An exposed phenylalanine near the target's C-terminal end, with a lysine as its immediate neighbour, is the most distinctive feature of this site: a greasy aromatic surface beside positive charge. The target is glucosamine 6-phosphate N-acetyltransferase, and the binder is a nanobody. Every structure and every binding outcome on this page is computed; none is measured.

Target sequence: MAYKEATKFDHMKKTGDYYITVVEDTYLGQIVATGTLIIEHKFIHACSKRGRIEEVVVSDECRGKQLGKLLVSALTLLSKKLDCYKITLECKPQNVAFYEKFGYSSSEETYMQKRFWD

Starting binder sequence: QVQLQESGGGLVQPGGSLRLSCSASGSPKEFFLRGWYRQALGKQRELVANIFSEDFMRYIDSVKGRFTISRDNAKNMVYLQMNSLKPEDTAVYFCNAILSLGAGTLFLRLYWGQGTQVTVSS

Folding the sequences together gives this model.
């Protein structure tokens, strides 16, 4: 049942462009947050790199409301350590002020999608 | 195996200062990130400050200019210098540390200390 997911995880590790982050709270003995930093390579800006935060999930435990801040901080720092020229994410409008406290700013560009599955 | 211990809390008058320390033991390598959080009575635990390097620190707005986070990697210590303390700074202060496990993929393990009380009152 988990074999397909385990094989996908190993592939992502081998490419080196995916930083799958799992946060375990050792006091609770539980996984309390997950998120992924994706490294996107660019031909512009001297073949530089851009980070993108994806698939952030945070537990609703009493500490979990602050774990989003921790996870975002960790992934932001990792992106800087990997010499990315910027880091991006997508968020609901009500979360904009939260990210602005971490130095993010809104862009003028609109995220567009086309779904093929329900 | 990894253990964090806070010290330096206490009772202080408004406008006073305290320096919190957090020692760490049992880690197989350097921590990825260190931080300080606080929890006031009846409130949720909130971030106060994080440090990745001496050149990269983060603070919440209510403590900017008053609190300074620093670290000593050789002693495996992190500090929070708290100046110009206000009654609203009263809380239990927790240090935390994040250990990164695994090469090429970030498996973060979050450790908490047990907390130290800071009370700002006349």

The phenylalanine is F102 and its neighbour is K101. Close by run a helix carrying L70, S73, A74, L77 and K81, and an edge strand from Y19 to D25. Numbering is sequential along each chain, not a standard antibody scheme. The starting binder has no placement on the target that the model trusts, so its contacts can't be described. It serves as the first reference, and a variant replaces the reference only when it is predicted to bind better.

## Trial 1: F52→N/I98→P

A change is made to the binder: F52→N in CDR2 with I98→P in CDR3. The predicted outcome for binding is a decline, and the reference stays. Neither the reference nor the variant has a trustworthy pose, so no contacts explain the result. What is certain is that F52→N trades a large aromatic for a small polar side chain, which probably suits a greasy surface less well. The two swaps can't be separated.

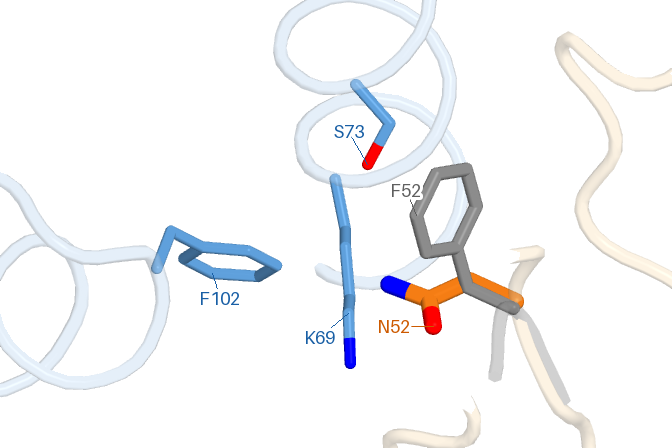
F52→N, with the old side chain in gray, the new one in orange and target residues K69, S73 and F102 in blue. Dashes in these pictures mark polar contacts in a single prediction; the description keeps to bonds found in a majority of the models.

## Trial 2: R58→Y/L108→Y

Benchmarked against the reference, the R58→Y/L108→Y variant is predicted to rank lower for binding, so it is dropped. R58 is in CDR2 and L108 in CDR3. Again there is no reliable pose before or after, and the contacts can't say which tyrosine matters, or why.

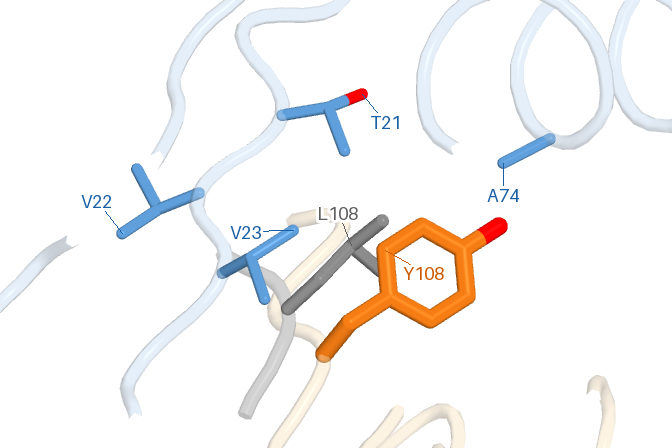
L108→Y, drawn with target residues T21, V22, V23 and A74.

## Trial 3: L33→I/R58→P

As far as binding the target goes, L33→I/R58→P is predicted to be beneficial, and the variant becomes the reference. A usable pose now appears. In it, I33 (CDR1) rests against the target's A74, and P58 (CDR2) lies on F102. Position 58 loses a positive charge in a neighbourhood that includes K69 and K101, which may relieve repulsion. The swaps arrive together, so neither earns the credit alone.

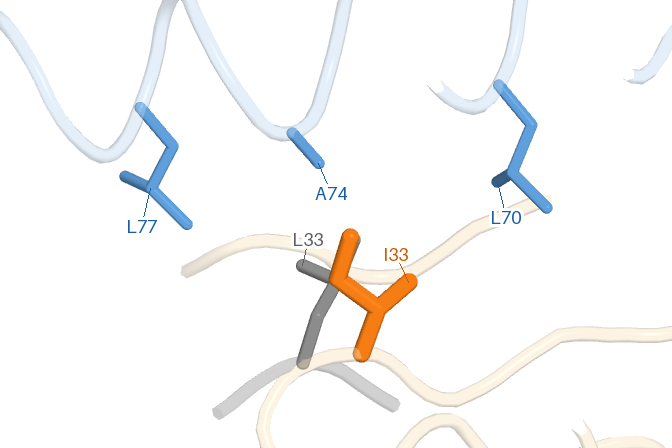
L33→I, drawn with target residues L70, A74 and L77.

## Trial 4: F52→W/F56→V

A change is made to the binder: F52→W/F56→V, both in CDR2. The predicted outcome for binding is no real change, and the reference stays. F52 lies on the target's S73 and L77; W52 keeps only L77. F56 covers F102, while the smaller V56 has no lasting contact. P58 leaves F102 too, but the binder's M57 moves onto it. That replacement contact may help explain the even result.

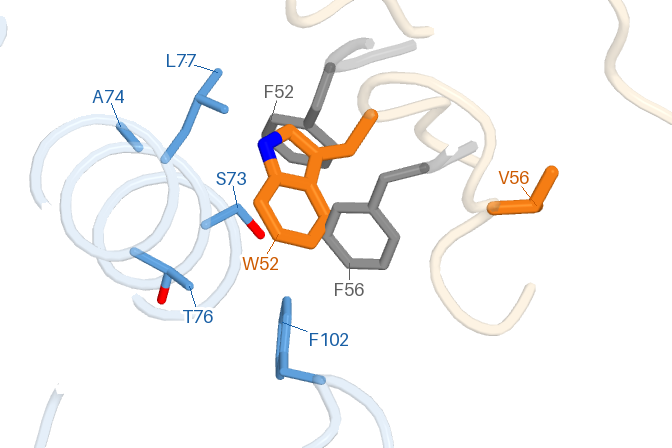
F52→W and F56→V, drawn with target residues S73, A74, T76, L77 and F102.

## Trial 5: L108→Q/L110→I

Benchmarked against the reference, the L108→Q/L110→I variant is predicted to rank far lower for binding, and it is dropped. Both positions are in CDR3, alongside the target's edge strand. L108 nestles against T21 and V23 and shares backbone hydrogen bonds with V22 and E24; L110 bonds through its backbone to E24 and T26. The variant has no trustworthy pose, so all of this is lost from view. A polar glutamine probably fits poorly where leucine meets V23, but the part played by L110→I is unknown.

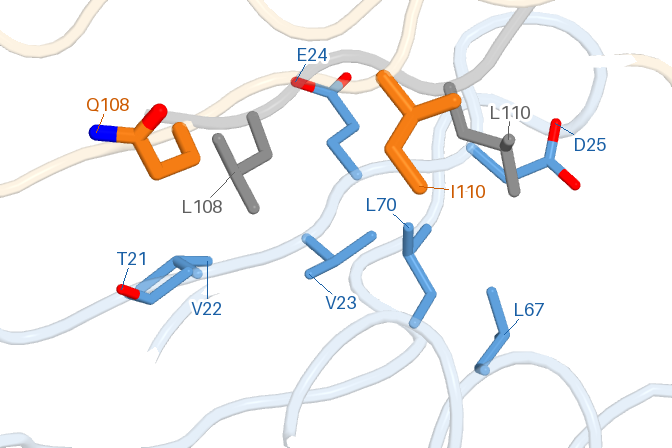
L108→Q and L110→I, drawn with target residues T21, V22, V23, E24, D25, L67 and L70.

## Trial 6: F56→I/P58→D

As far as binding the target goes, F56→I/P58→D is predicted to be beneficial, and the variant becomes the reference. In CDR2, F56 and P58 both lie on F102. Afterwards I56 covers K101 as well as F102, and D58 forms salt bridges with K69 and K101. An acid between two lysines is a natural charge match and probably contributes. The whole pose also shifts: I33 trades A74 for L70, F52 reaches L70, and L47 meets Q66. The gain therefore can't be pinned on one swap.

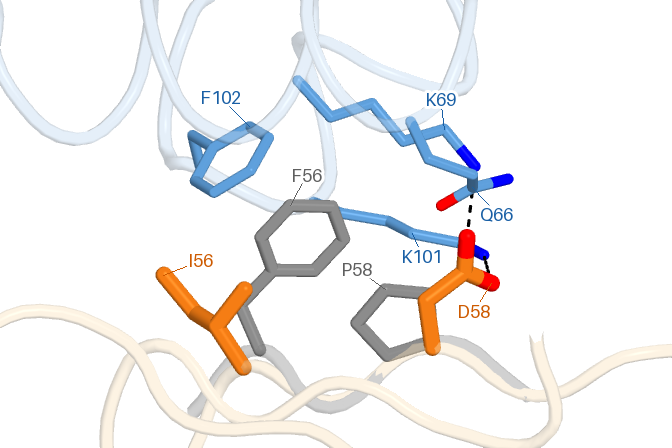
F56→I and P58→D, drawn with target residues Q66, K69, K101 and F102.

## Trial 7: L106→S

A change is made to the binder: L106→S, in CDR3. The predicted outcome for binding is no real change, and the reference stays. L106 touches the target's T21 and L78 and pairs with V22 through backbone hydrogen bonds. S106 gives up the side-chain contacts but keeps the backbone pairing, which may be the more important part here.

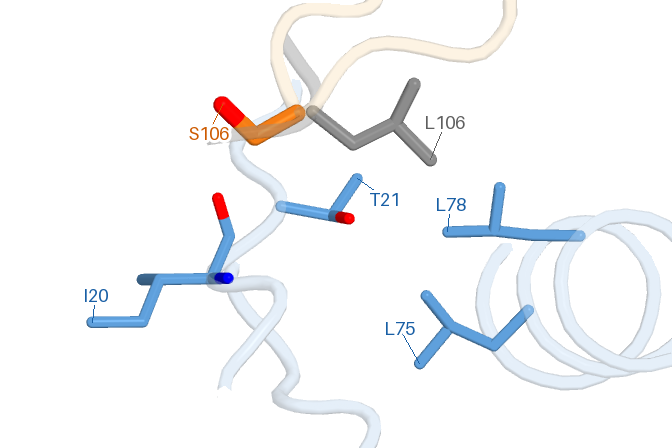
L106→S, drawn with target residues I20, T21, L75 and L78.

## Trial 8: D58→L/L108→Y

Benchmarked against the reference, the D58→L/L108→Y variant is predicted to rank far lower for binding, and it is dropped. D58 in CDR2 holds salt bridges to K69 and K101, while L108 in CDR3 sits on T21 and V23 and pairs with the strand. No reliable pose survives the two swaps. Leucine can't answer the lysines' charge, a likely part of the loss, but L108→Y may share the blame.

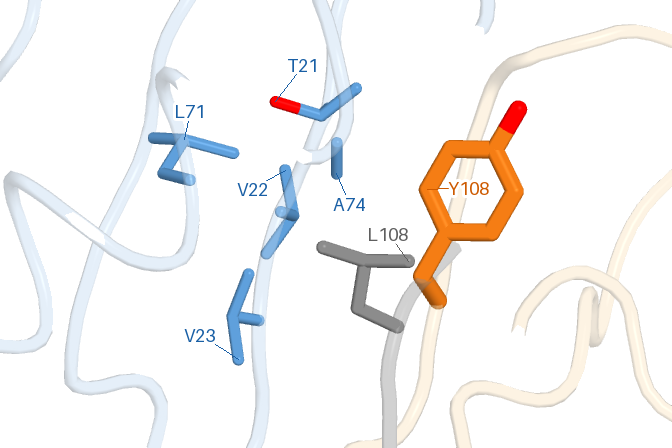
L108→Y, drawn with target residues T21, V22, V23, L71 and A74.

## Trial 9: D58→Y/L110→D

As far as binding the target goes, D58→Y/L110→D is predicted to be strongly detrimental, and the reference stays. The CDR2 acid that pairs with K69 and K101 is gone. In CDR3, L110 rests on D25 and bonds through its backbone to E24 and T26; aspartate puts a negative charge beside those two target acids, where repulsion is likely. The variant has no dependable pose, and the swaps can't be told apart.

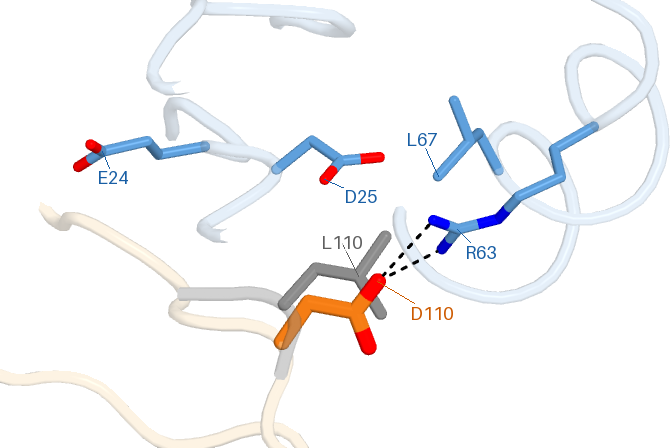
L110→D, drawn with target residues E24, D25, R63 and L67.

## Trial 10: F52→L/T105→S

A change is made to the binder: F52→L in CDR2 with T105→S in CDR3. The predicted outcome for binding is a decline, and the reference stays. F52 spreads over K69, L70, S73 and F102, whereas L52 only grazes L77. T105 has a slight touch on F9 and I20, and S105 has nothing lasting. The pose shifts, and F32 comes off A74. Leucine's smaller, non-aromatic side chain probably covers this patch less well, though T105→S is not excluded as a cause.

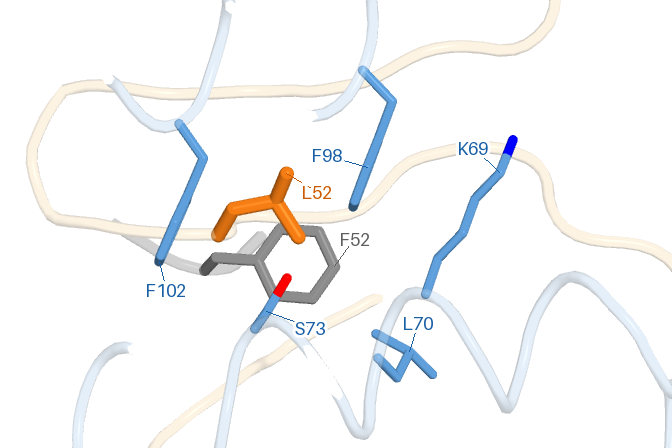
F52→L, drawn with target residues K69, L70, S73, F98 and F102.

## Trial 11: G104→L/T105→E

Benchmarked against the reference, the G104→L/T105→E variant is predicted to rank higher for binding, and it becomes the reference. Both swaps are in CDR3. G104 only brushes Y19, while L104 settles on L78. T105 has little contact, while E105 forms a salt bridge with K81 and a hydrogen bond from its backbone to T21. The backbone of A103 also reaches K81. Opposite charges at E105 and K81 offer a plausible reason, but L104 could matter as much.

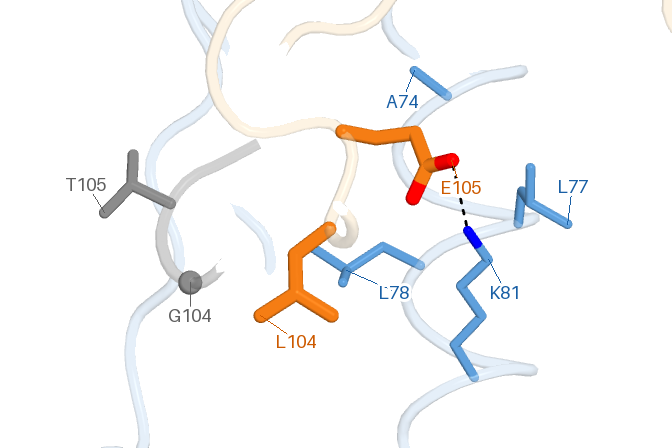
G104→L and T105→E, drawn with target residues A74, L77, L78 and K81.

## Trial 12: F107→L/Y111→V

As far as binding the target goes, F107→L/Y111→V is predicted to be detrimental, and the reference stays. Both positions are in CDR3. F107 lies against V22 and E24, and L107 keeps only V22. Y111 rests on T26, which V111 scarcely reaches. The A103 bond to K81 also disappears. Two aromatics shrink at once, so reduced coverage of the strand is a likely cause, with no way to divide it between them.

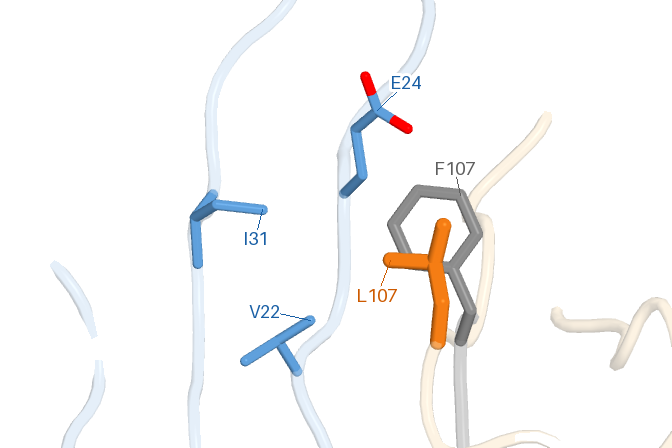
F107→L, drawn with target residues V22, E24 and I31.

## Trial 13: S53→P

A change is made to the binder: S53→P, in CDR2. The predicted outcome for binding is an improvement, and the variant becomes the reference. The swap is alone, so the gain belongs to it. Yet P53 makes only a light touch on the target's S73, where S53 has no lasting contact. Elsewhere R45 meets K65, L108 reaches A74, and E105 rests on A74 instead of K81. These small rearrangements don't fully explain the result.

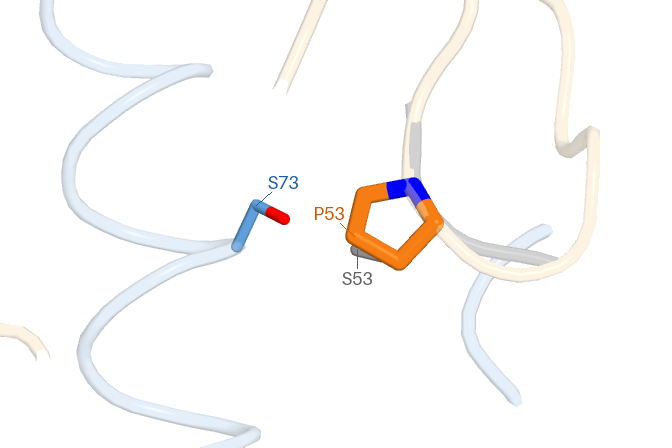
S53→P, drawn with target residue S73.

## Trial 14: I98→Y/L108→I

Benchmarked against the reference, the I98→Y/L108→I variant is predicted to rank lower for binding, and it is dropped. Both swaps are in CDR3. Y98 still covers L70, as I98 does. I108 keeps T21, V23 and the strand pairing but loses A74. The clearer change is in CDR1, where F32 leaves S73, A74 and L77 while R34 gains contacts with K65 and L70. Losing the aromatic cover of F32 may explain the drop, whichever swap causes it.

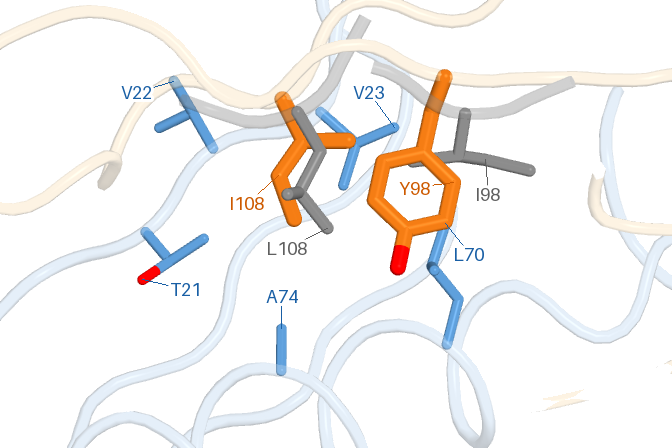
I98→Y and L108→I, drawn with target residues T21, V22, V23, L70 and A74.

## Trial 15: F52→I/E105→L

As far as binding the target goes, F52→I/E105→L is predicted to be detrimental, and the reference stays. F52 covers K69, L70, S73, F98 and F102; I52 keeps only F102. E105→L removes the salt bridge with K81, although L105 still bonds to T21 through its backbone and lies on L77, L78 and K81. A new salt bridge between the binder's E54 and K80 doesn't rescue the prediction. Lost aromatic cover and lost charge pairing are both plausible causes.

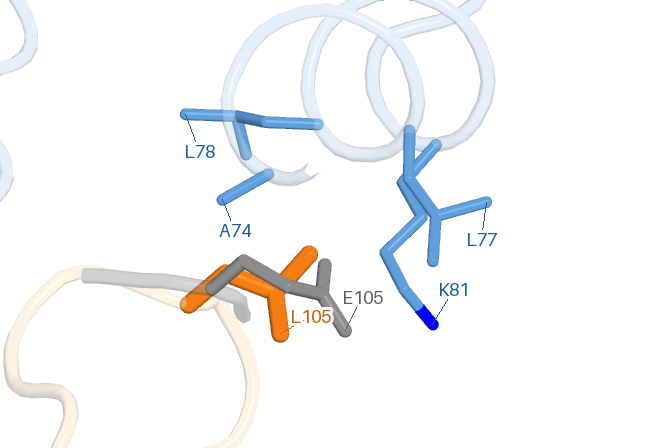
E105→L, drawn with target residues A74, L77, L78 and K81.

## Trial 16: L104→Y/L106→E

A change is made to the binder: L104→Y/L106→E, in CDR3. The predicted outcome for binding is no real change, and the reference stays. L104 sits on L78; Y104 covers Y19, L78 and L82. L106 loses its contact with Y19 on becoming glutamate, but the backbone pairing with V22 holds. E105 also comes away from A74 and L77. The wider reach of Y104 may offset these losses.

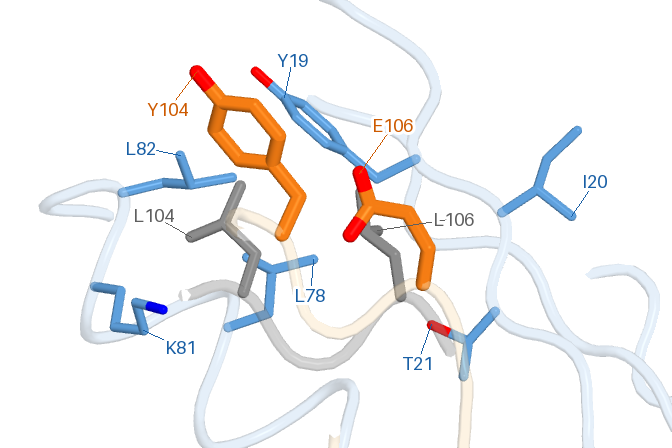
L104→Y and L106→E, drawn with target residues Y19, I20, T21, L78, K81 and L82.

## Trial 17: F52→M/L110→H

Benchmarked against the reference, the F52→M/L110→H variant is predicted to rank far lower for binding, and it is dropped. In CDR2, M52 keeps F98 and F102 but loses K69, L70 and S73. In CDR3, H110 keeps its backbone bonds to E24 and T26 but no longer rests on D25. Losing the aromatic ring at 52 probably hurts, yet the surviving contacts leave the size of the drop only partly explained.

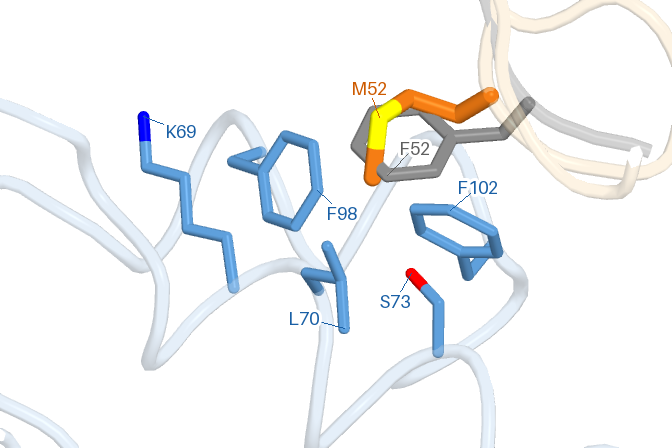
F52→M, drawn with target residues K69, L70, S73, F98 and F102.

## Trial 18: N50→P/P53→A

As far as binding the target goes, N50→P/P53→A is predicted to be detrimental, and the reference stays. Both positions are in CDR2. N50 grazes L70, and P50 has no lasting contact. A53 actually gains L77, and E54 pairs with K80, but F32 leaves S73, R45 leaves K65 and L108 leaves A74. The scattered losses may outweigh the gains; the contacts don't show which swap is responsible.

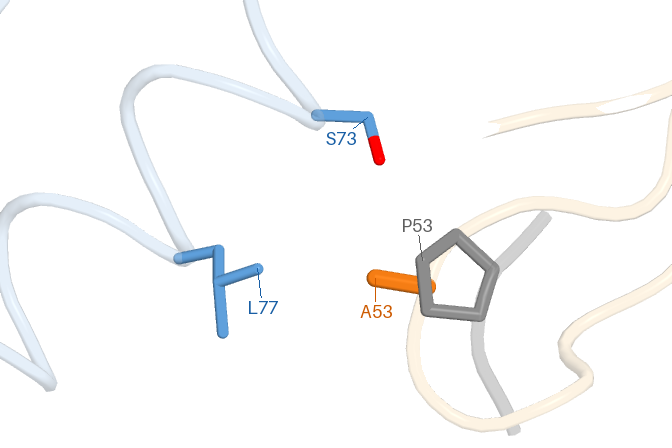
P53→A, drawn with target residues S73 and L77.

## The overall best

The best design is the S53→P variant from trial 13. Relative to the start it carries L33→I, S53→P, F56→I, R58→D, G104→L and T105→E, and it is predicted to bind far better.

Final binder sequence: QVQLQESGGGLVQPGGSLRLSCSASGSPKEFFIRGWYRQALGKQRELVANIFPEDIMDYIDSVKGRFTISRDNAKNMVYLQMNSLKPEDTAVYFCNAILSLGALELFLRLYWGQGTQVTVSS

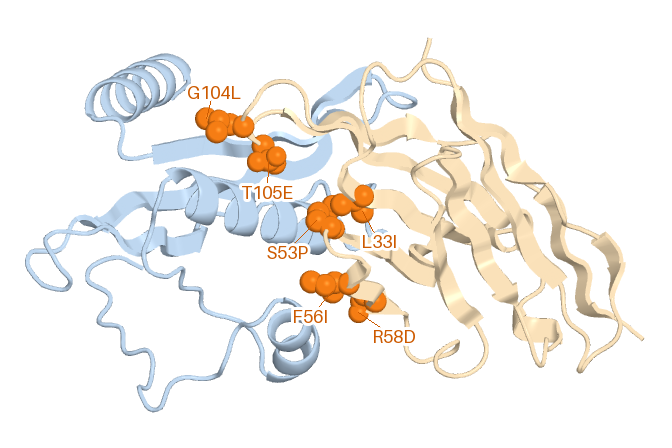
The whole final complex, with the target in pale blue, the binder in pale orange and the side chains that differ from the start as orange spheres.

## What this target wants from a binder

The predictions favor a large aromatic at binder position 52, over K69, L70, S73, F98 and F102. Tryptophan holds level there, while asparagine, leucine, isoleucine and methionine all appear in weaker variants, each alongside a second swap. F32 adds aromatic cover on S73, A74 and L77.

They also favor acids facing the lysines: D58 toward K69 and K101, and E105 toward K81. Uncharged replacements at these positions always coincide with a decline from the acid-bearing reference, though never in isolation.

Along the target's edge strand, the safest course is to keep leucine at 108 and 110. Every replacement tried there falls in a weaker variant, again always in a pair, and an added acid near E24 and D25 looks especially risky. Keeping the aromatics at 107 and 111 is a more tentative lesson from one joint swap. Position 106 is forgiving: serine alone changes little, and glutamate is tolerated beside Y104, as long as the backbone pairing with V22 remains. At 104, leucine or tyrosine can cover L78.

Proline at 53 has the clearest individual support, although its contacts give little reason for it. What to avoid is small or polar side chains at 52, loss of the acids at 58 and 105, and disruption of the leucines along the strand.